# Binding a strand edge of arsenite S-adenosylmethyltransferase

An exposed β-strand offers a binder backbone hydrogen bonds, but these look much alike from one residue to the next, so specificity must come from the side chains. On this target, an arsenite S-adenosylmethyltransferase from Bacteroidota, the strand lies among aromatic, aliphatic and acidic groups, which make different demands on whatever covers them.

Target sequence: MIFKALRSNMDVDDSVFDDIYPSKIKQLAERHWTPVHVAKMAAEYLVESPMDKVLDIGAGAGKFCLVGASCTQGMFYGVEQRESLVELSNGLAEKHQVHNVAFIHGNIDEICFSYYDAFYFGIWS

Starting minibinder, 67 residues: MKKKYRIIVNTEKNNLIRIFLYDVTVDEAVSLIFDKMFGGLTEDIIIEYTKKKFPGAEVIRWIDKNN

The two are predicted to dock like this:
């Protein structure tokens, strides 16, 4: 339902979207999560053509990529060092049938950057 | 090989910096990402650095219309 709404370009409240995550995960990642409307704005800029490849550097729990993949026709990839978050994010993508997304467990030093057309990353203190 | 890249930097308060790099190699684009991926930097510093490093780049602070 949430992801159908995103595919129809409808607004989804963060509290509604974030309920896909376990309470423990919501608590740990709160200050660095991209709001749904911000993720939508960013993804729409980054995807110029269908199948454009977007890399999220430091995907975390995967919210940017899940929103972006749902509201655009781009391909979204998220690199994350924490294996449990990668497993969670890929599991959520599968559960909710978001097919144009993949989460990669790894270090940014291992990324073939020439594969991608666009990049998203956050600045942390 | 040189191409164009679109980059979004999400700053700490979820303000977006929209960057469009013309006619750069992937290594040049990536050097910007690696140079600025650590926290503590203000939007103004990121913008100034990007314009200095890539004088032809488009760099725009993107303000959410609903704020």
């Amino acid at each position: 339902m949430i992801f159908k709404a995103l595919r129809s370009n409808m607004d989804v409240d963060d509290s509604v979207f974030d309920d896909i995550y376990p309470s423990k995960i919501k608590q740990l990642a709160e200050r660095h999560w991209t709001p749904v409307h911000v993720a939508k704005m960013a993804a729409e800029y980054l995807v110029e053509s269908p199948m454009d490849k977007v890399l999220d550097i430091g995907a975390g729990a995967g919210k940017f990529c899940l929103v972006g993949a749902s509201c655009t026709q781009g391909m979204f990839y998220g690199v994350e060092q924490r294996e449990s978050l990668v497993e969670l994010s890929n599991g959520l993508a599968e559960k909710h049938q978001v097919h144009n997304v993949a989460f990669i467990h790894g270090n940014i030093d291992e990324i073939c950057f020439s594969y991608y057309d666009a990049f998203y990353f956050g600045i942390w203190s | 090989m040189k191409k164009k890249y679109r980059i979004i930097v999400n700053t700490e308060k979820n303000n977006l910096i929209r960057i469009f790099l013309y006619d750069v190699t992937v290594d040049e684009a990536v050097s910007l990402i690696f140079d600025k991926m650590f926290g503590g930097l203000t939007e103004d510093i990121i913008i100034e650095y990007t314009k200095k490093k890539f004088p032809g780049a488009e760099v725009i602070r993107w303000i959410d219309k609903n704020n």

All structures and outcomes described here came from computation, and none was measured in an experiment.

In the starting model, the binder's first strand paired with target F119, F121 and I123. Its second strand faced the target helix bearing V38, A42 and Y45, while its first helix covered target I108 and F113. Each design was compared with the parent sequence, meaning the best variant up to that point. Replacements always refer to the binder.

## 1. R18I

R18I scored above the parent sequence and was carried forward. Both side chains lay against target Y45 from the second strand, and isoleucine may have covered the ring without the cost of partly burying a charge. Nearby contacts also rearranged, including the loss of a hydrogen bond from the binder's I19 backbone to that tyrosine, so the cause was uncertain.

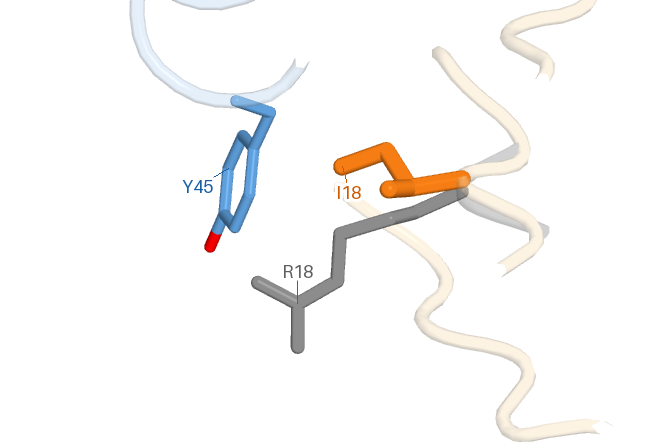
R18I beside target Y45, with the old side chain in gray, the new one in orange and the target in blue. These views use one predicted model apiece and draw its polar contacts as dashes; the text follows the consensus of the predictions, so the two can differ.

## 2. K3R

With K3R, the design scored level with the parent sequence and was not retained. Arginine preserved the first strand's salt bridge to target D117 and added some packing against it. Either positive side chain seemed sufficient.

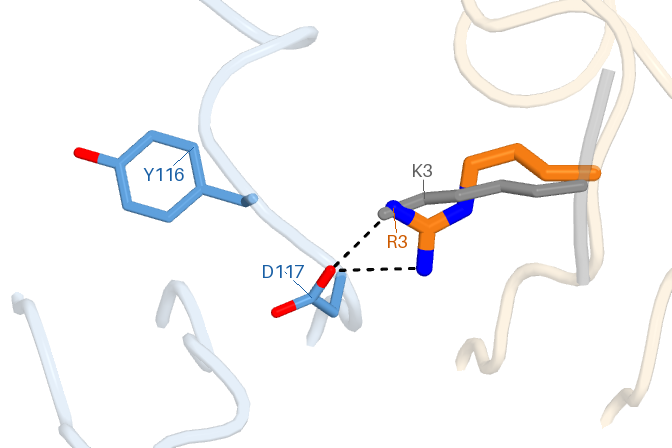
K3R with target Y116 and D117.

## 3. V26L

V26L made no appreciable difference, so valine stayed. In the first helix, leucine met the same target residues as valine, F113 and S114, and its extra carbon found no new partner.

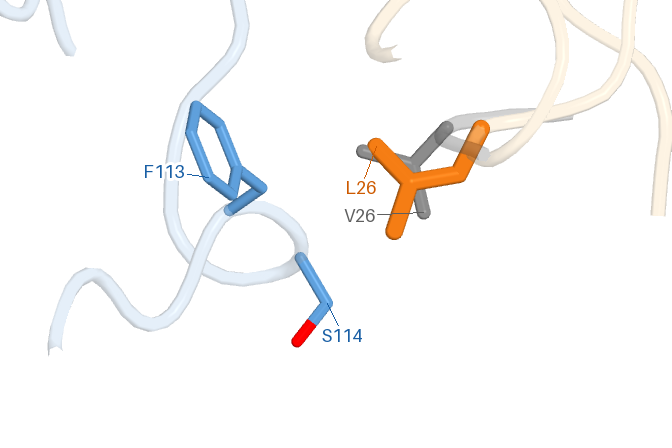
V26L with target F113 and S114.

## 4. I8G+N14K+I18E

I8G+N14K+I18E scored far below the parent sequence. Glycine kept the first strand's backbone pairing but gave up the side-chain contacts with target A42, L46 and Y120. On the second strand, K14 still touched target P35 but no longer V38, and E18 set a negative charge against target Y45. The emptied hydrophobic site was a plausible cause, although no replacement was tested alone.

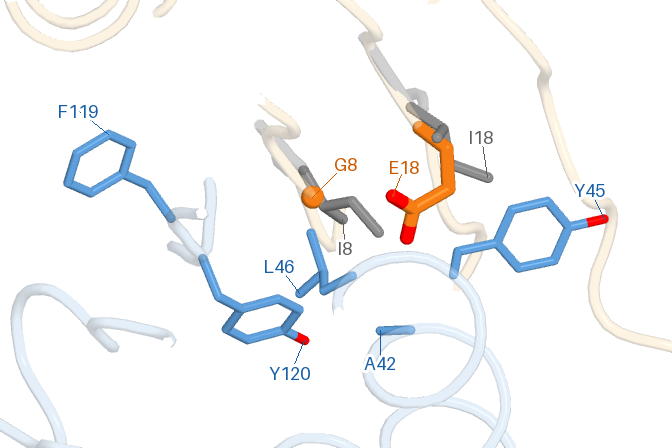
I8G and I18E with target A42, Y45, L46 and Y120.

## 5. K3R+N14H+D64K

The design carrying K3R+N14H+D64K roughly matched the parent sequence and was set aside. R3 kept the salt bridge to target D117, while H14 added a hydrogen bond to the target's W33 backbone and contact with W124. In a binder loop, K64 exchanged a hydrogen bond to target H37 for contact with V38. These changes may have cancelled, or each may have mattered little.

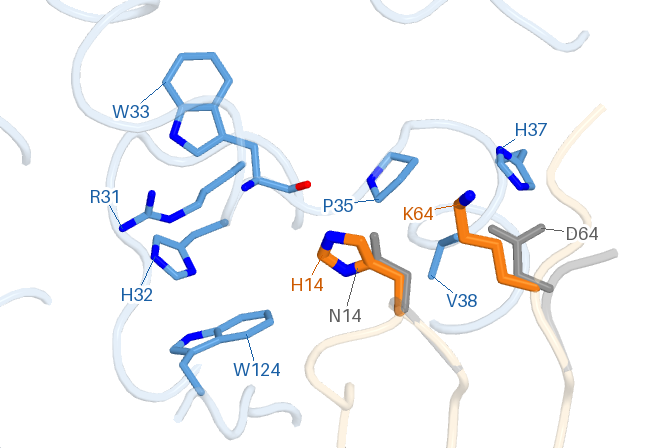
N14H and D64K with target W33, P35, H37, V38 and W124.

## 6. Y5F+N10R+K36L

Y5F+N10R+K36L scored above the parent sequence, and all three replacements joined R18I. On the first strand, R10 retained asparagine's hydrogen bonds to target T34 and Y120, reached the backbone of H32, and lay along T34 and W124. Arginine suits such mixed surroundings because it has an aliphatic stem and a tip that donates hydrogen bonds.

Binder F5 stayed on target F119 but left D117, and L36 in the first helix replaced a charged neighbour of target F121 with a nonpolar one. R10 showed the most obvious gain in contacts, but its share of the improvement was not isolated.

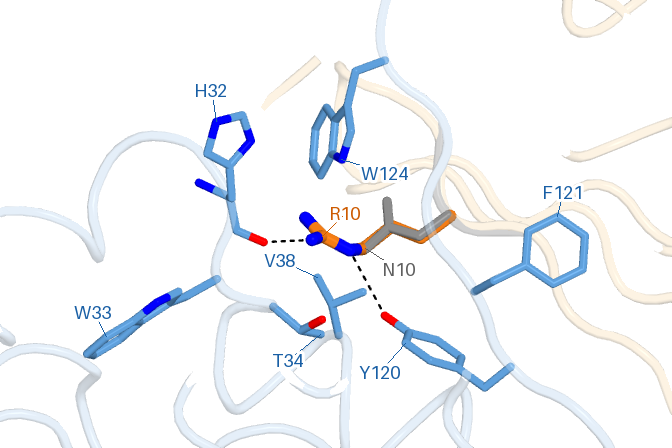
N10R with target H32, T34, Y120 and W124.

## 7. R6Q+V9M+I33W

With R6Q+V9M+I33W, the design scored far below the new parent sequence. Binder R6 had formed salt bridges with target E48 and D52. Q6 lost both and, in a shifted pose, took over the site at target A42, L46 and Y120 that binder I8 had occupied, suggesting that the strand had slipped by two residues. M9 lost target F121, and the new tryptophan in the first helix traded target F119 for I108 and I123. Any of the three could have contributed.

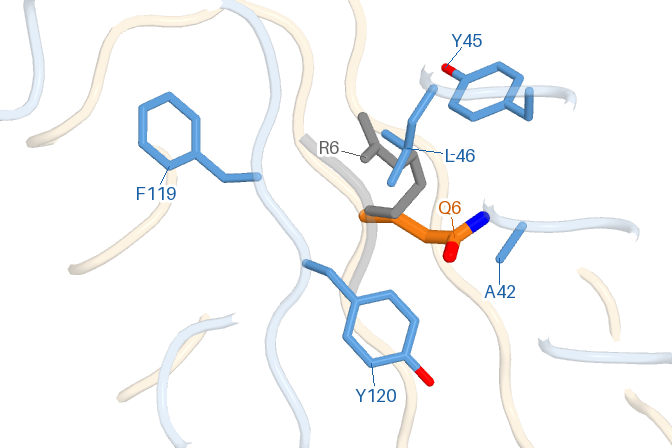
R6Q with target A42, L46 and Y120, with the old binder laid onto the new pose.

## 8. F20R+F34L+L41F

F20R+F34L+L41F scored on a par with the parent sequence, which was kept. On the second strand, position 20 exchanged packing against target Y45 for a salt bridge to E48. L34 held target I108 but lost F113, and loop position 41 only grazed target I123 with either side chain. The new charge pair may have offset the lost packing.

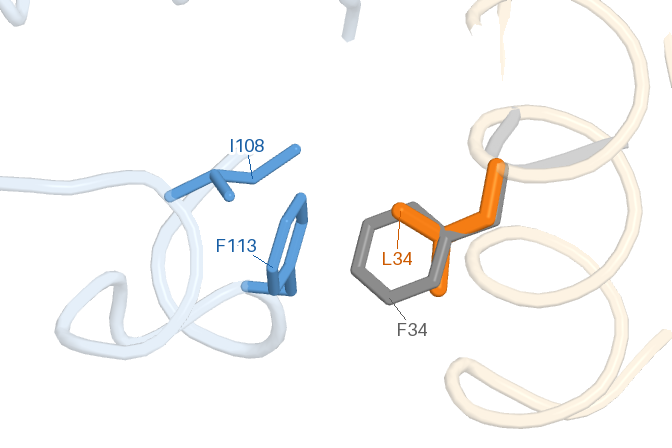
F34L with target I108 and F113.

## 9. R6L

On its own, R6L scored far below the parent sequence. The salt bridges to target E48 and D52 disappeared, as did the hydrogen bond to the L46 backbone. The pose shifted much as in design 7, with leucine displacing binder I8 from target A42 and L46, and binder K3 losing target D117. One replacement was therefore enough to cause the shift, suggesting that arginine's polar contacts helped set the strand's register.

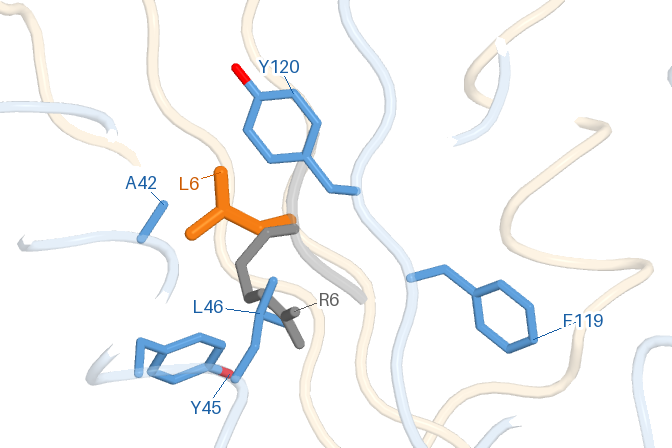
R6L with target A42, Y45, L46 and Y120, with the old binder laid onto the new pose.

## 10. F34L

Tested alone, F34L scored about the same as the parent sequence and was not adopted. Leucine again kept target I108 and lost F113, so contact between the two aromatic rings appeared dispensable at this helix position.

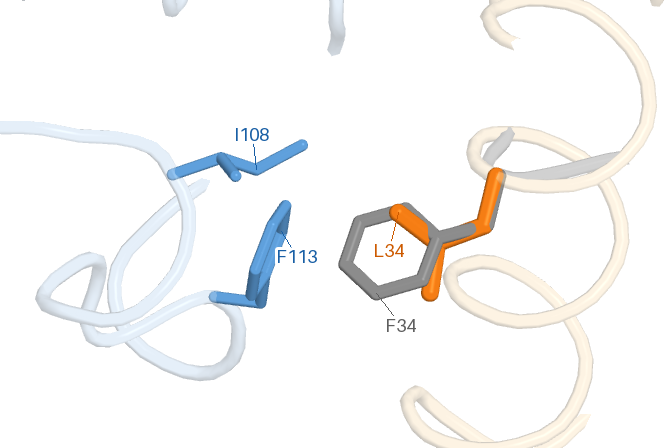
F34L beside target I108 and F113.

## 11. V30I

V30I left the ranking unchanged, and valine remained. Both side chains rested on target F113 from the first helix. Binder I33 now touched that ring too, without evident benefit.

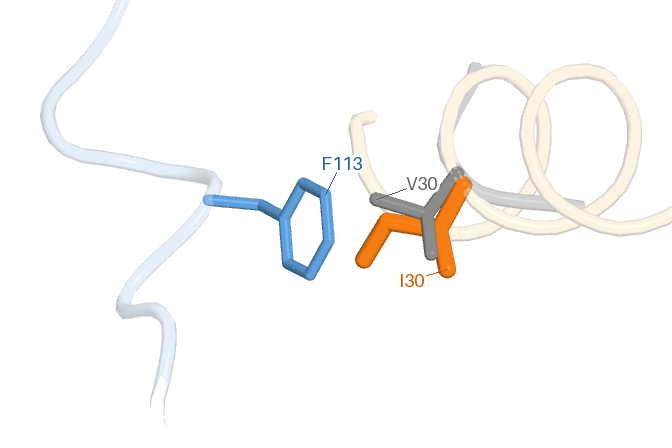
V30I with target F113.

## 12. F20I+V30S+I46L

F20I+V30S+I46L scored neither above nor below the parent sequence and was dropped. Position 20 lost target Y45, serine still touched target F113, and position 46 in the binder's second helix remained at the fringe of target I123. Tolerance of a small polar residue at position 30 suggested that this contact carried little weight.

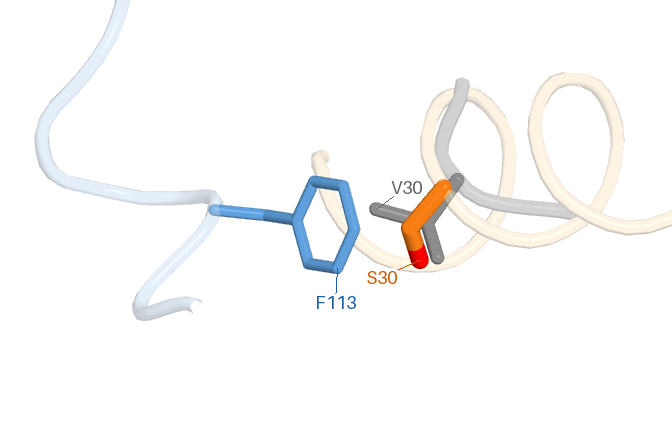
V30S with target F113.

## 13. K4Y

The K4Y design scored level with the parent sequence, so lysine stayed. Tyrosine replaced the first-strand salt bridge to target E48 with a hydrogen bond, while binder K3 exchanged its bridge to target D117 for a hydrogen bond to the S114 backbone. Neutral hydrogen bonds could apparently stand in for these charge pairs.

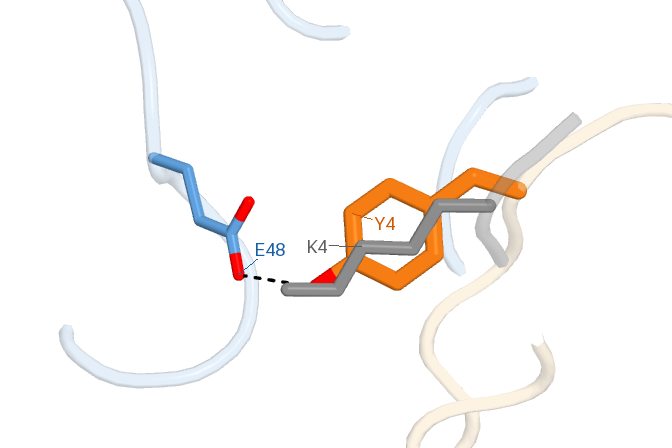
K4Y with target E48.

## 14. E12H

No clear change followed E12H, and it was not kept. Histidine stayed against target W124 but lost glutamate's hydrogen bonds to S125. Such bonds between loops compete with water, which may explain why they were expendable.

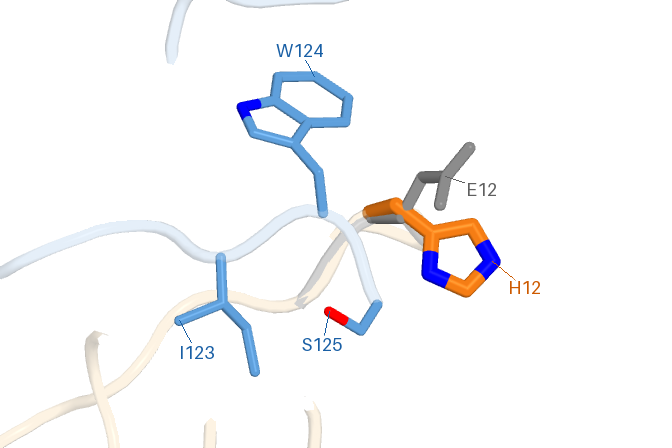
E12H with target I123, W124 and S125.

## 15. F5I+I7V+I8F

F5I+I7V+I8F scored below the parent sequence. Along the first strand, I5 kept target F119, V7 moved from F119 to F121, and F8 gained target Y45 while losing Y120. Binder K3 also lost its salt bridge. Backbone pairing at position 8 survived, but the ring may have fitted less well than isoleucine, or the two smaller neighbours may have covered the target strand less fully.

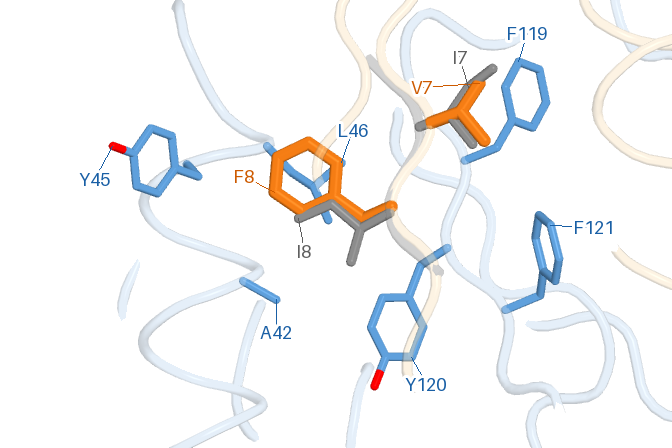
I8F and I7V with target A42, Y45, L46, F119, Y120 and F121.

## 16. R6Y+V26Y+I46W

Together, R6Y+V26Y+I46W scored far below the parent sequence. Y6 preserved the backbone pairing and hydrogen-bonded to target E48, but could form neither of arginine's salt bridges. Y26 lost target F113, and W46 made no consistent contact with the target. The result fitted a need for positive charge at position 6 even when the register held, although the other bulky replacements may have shared the cost.

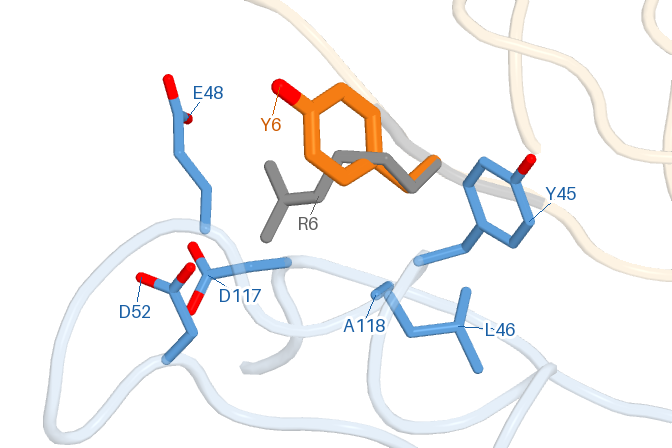
R6Y with target L46, E48, D52, D117 and A118.

## 17. K3R+I63Y+D64N

K3R+I63Y+D64N scored about even with the parent sequence and was not taken up. R3 again paired with target D117. In the binder's terminal loop, neither residue at position 63 engaged the target steadily, and N64 kept the hydrogen bond to target H37 while losing the packing against it.

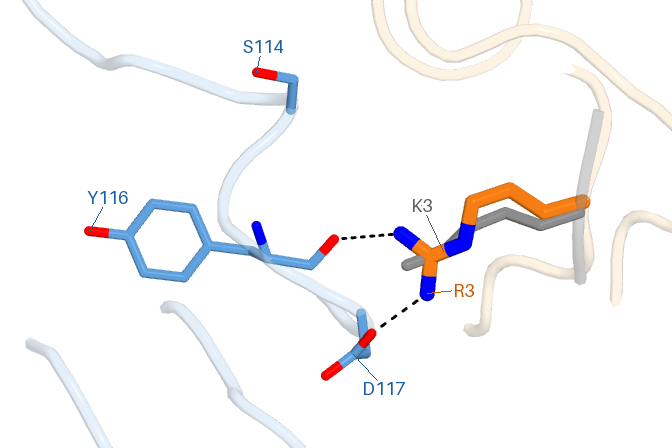
K3R with target S114, Y116 and D117.

## What the target wants from a binder

The best variant was design 6, which carried Y5F+N10R+R18I+K36L relative to the start. It scored far above the starting design, and its interface was predicted with confidence.

Final sequence: MKKKFRIIVRTEKNNLIIIFLYDVTVDEAVSLIFDLMFGGLTEDIIIEYTKKKFPGAEVIRWIDKNN

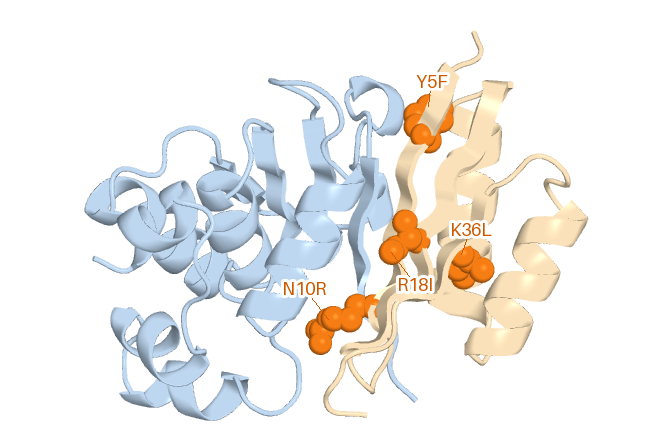
The final complex, with the target in pale blue, the binder in pale orange and the side chains that differ from the start as orange spheres.

The predictions favored a binder strand paired along target D117 to I123, with particular side chains at positions 6, 8 and 10. The clearest preference was for arginine at 6, facing target E48 and D52. Isoleucine at 8 suited the hydrophobic site formed by target A42, L46 and Y120, and arginine at 10 reached target H32, T34 and W124, although the evidence for both came from combined replacements.

Around that strand, the predictions favored nonpolar cover for the target's aromatic rings: isoleucine at 18 against Y45 and, as part of a group, phenylalanine at 5 against F119 and leucine at 36 against F121. Binder positions 3, 4, 12, 20 and 64 were permissive, and helix positions 26, 30 and 34 accepted modest changes without gain.

For predicted binding, the main thing to avoid was a neutral residue at position 6, since every design with one scored far below its parent sequence. Glycine or an aromatic ring at position 8 was also suspect, as each appeared only in a design that lost ground.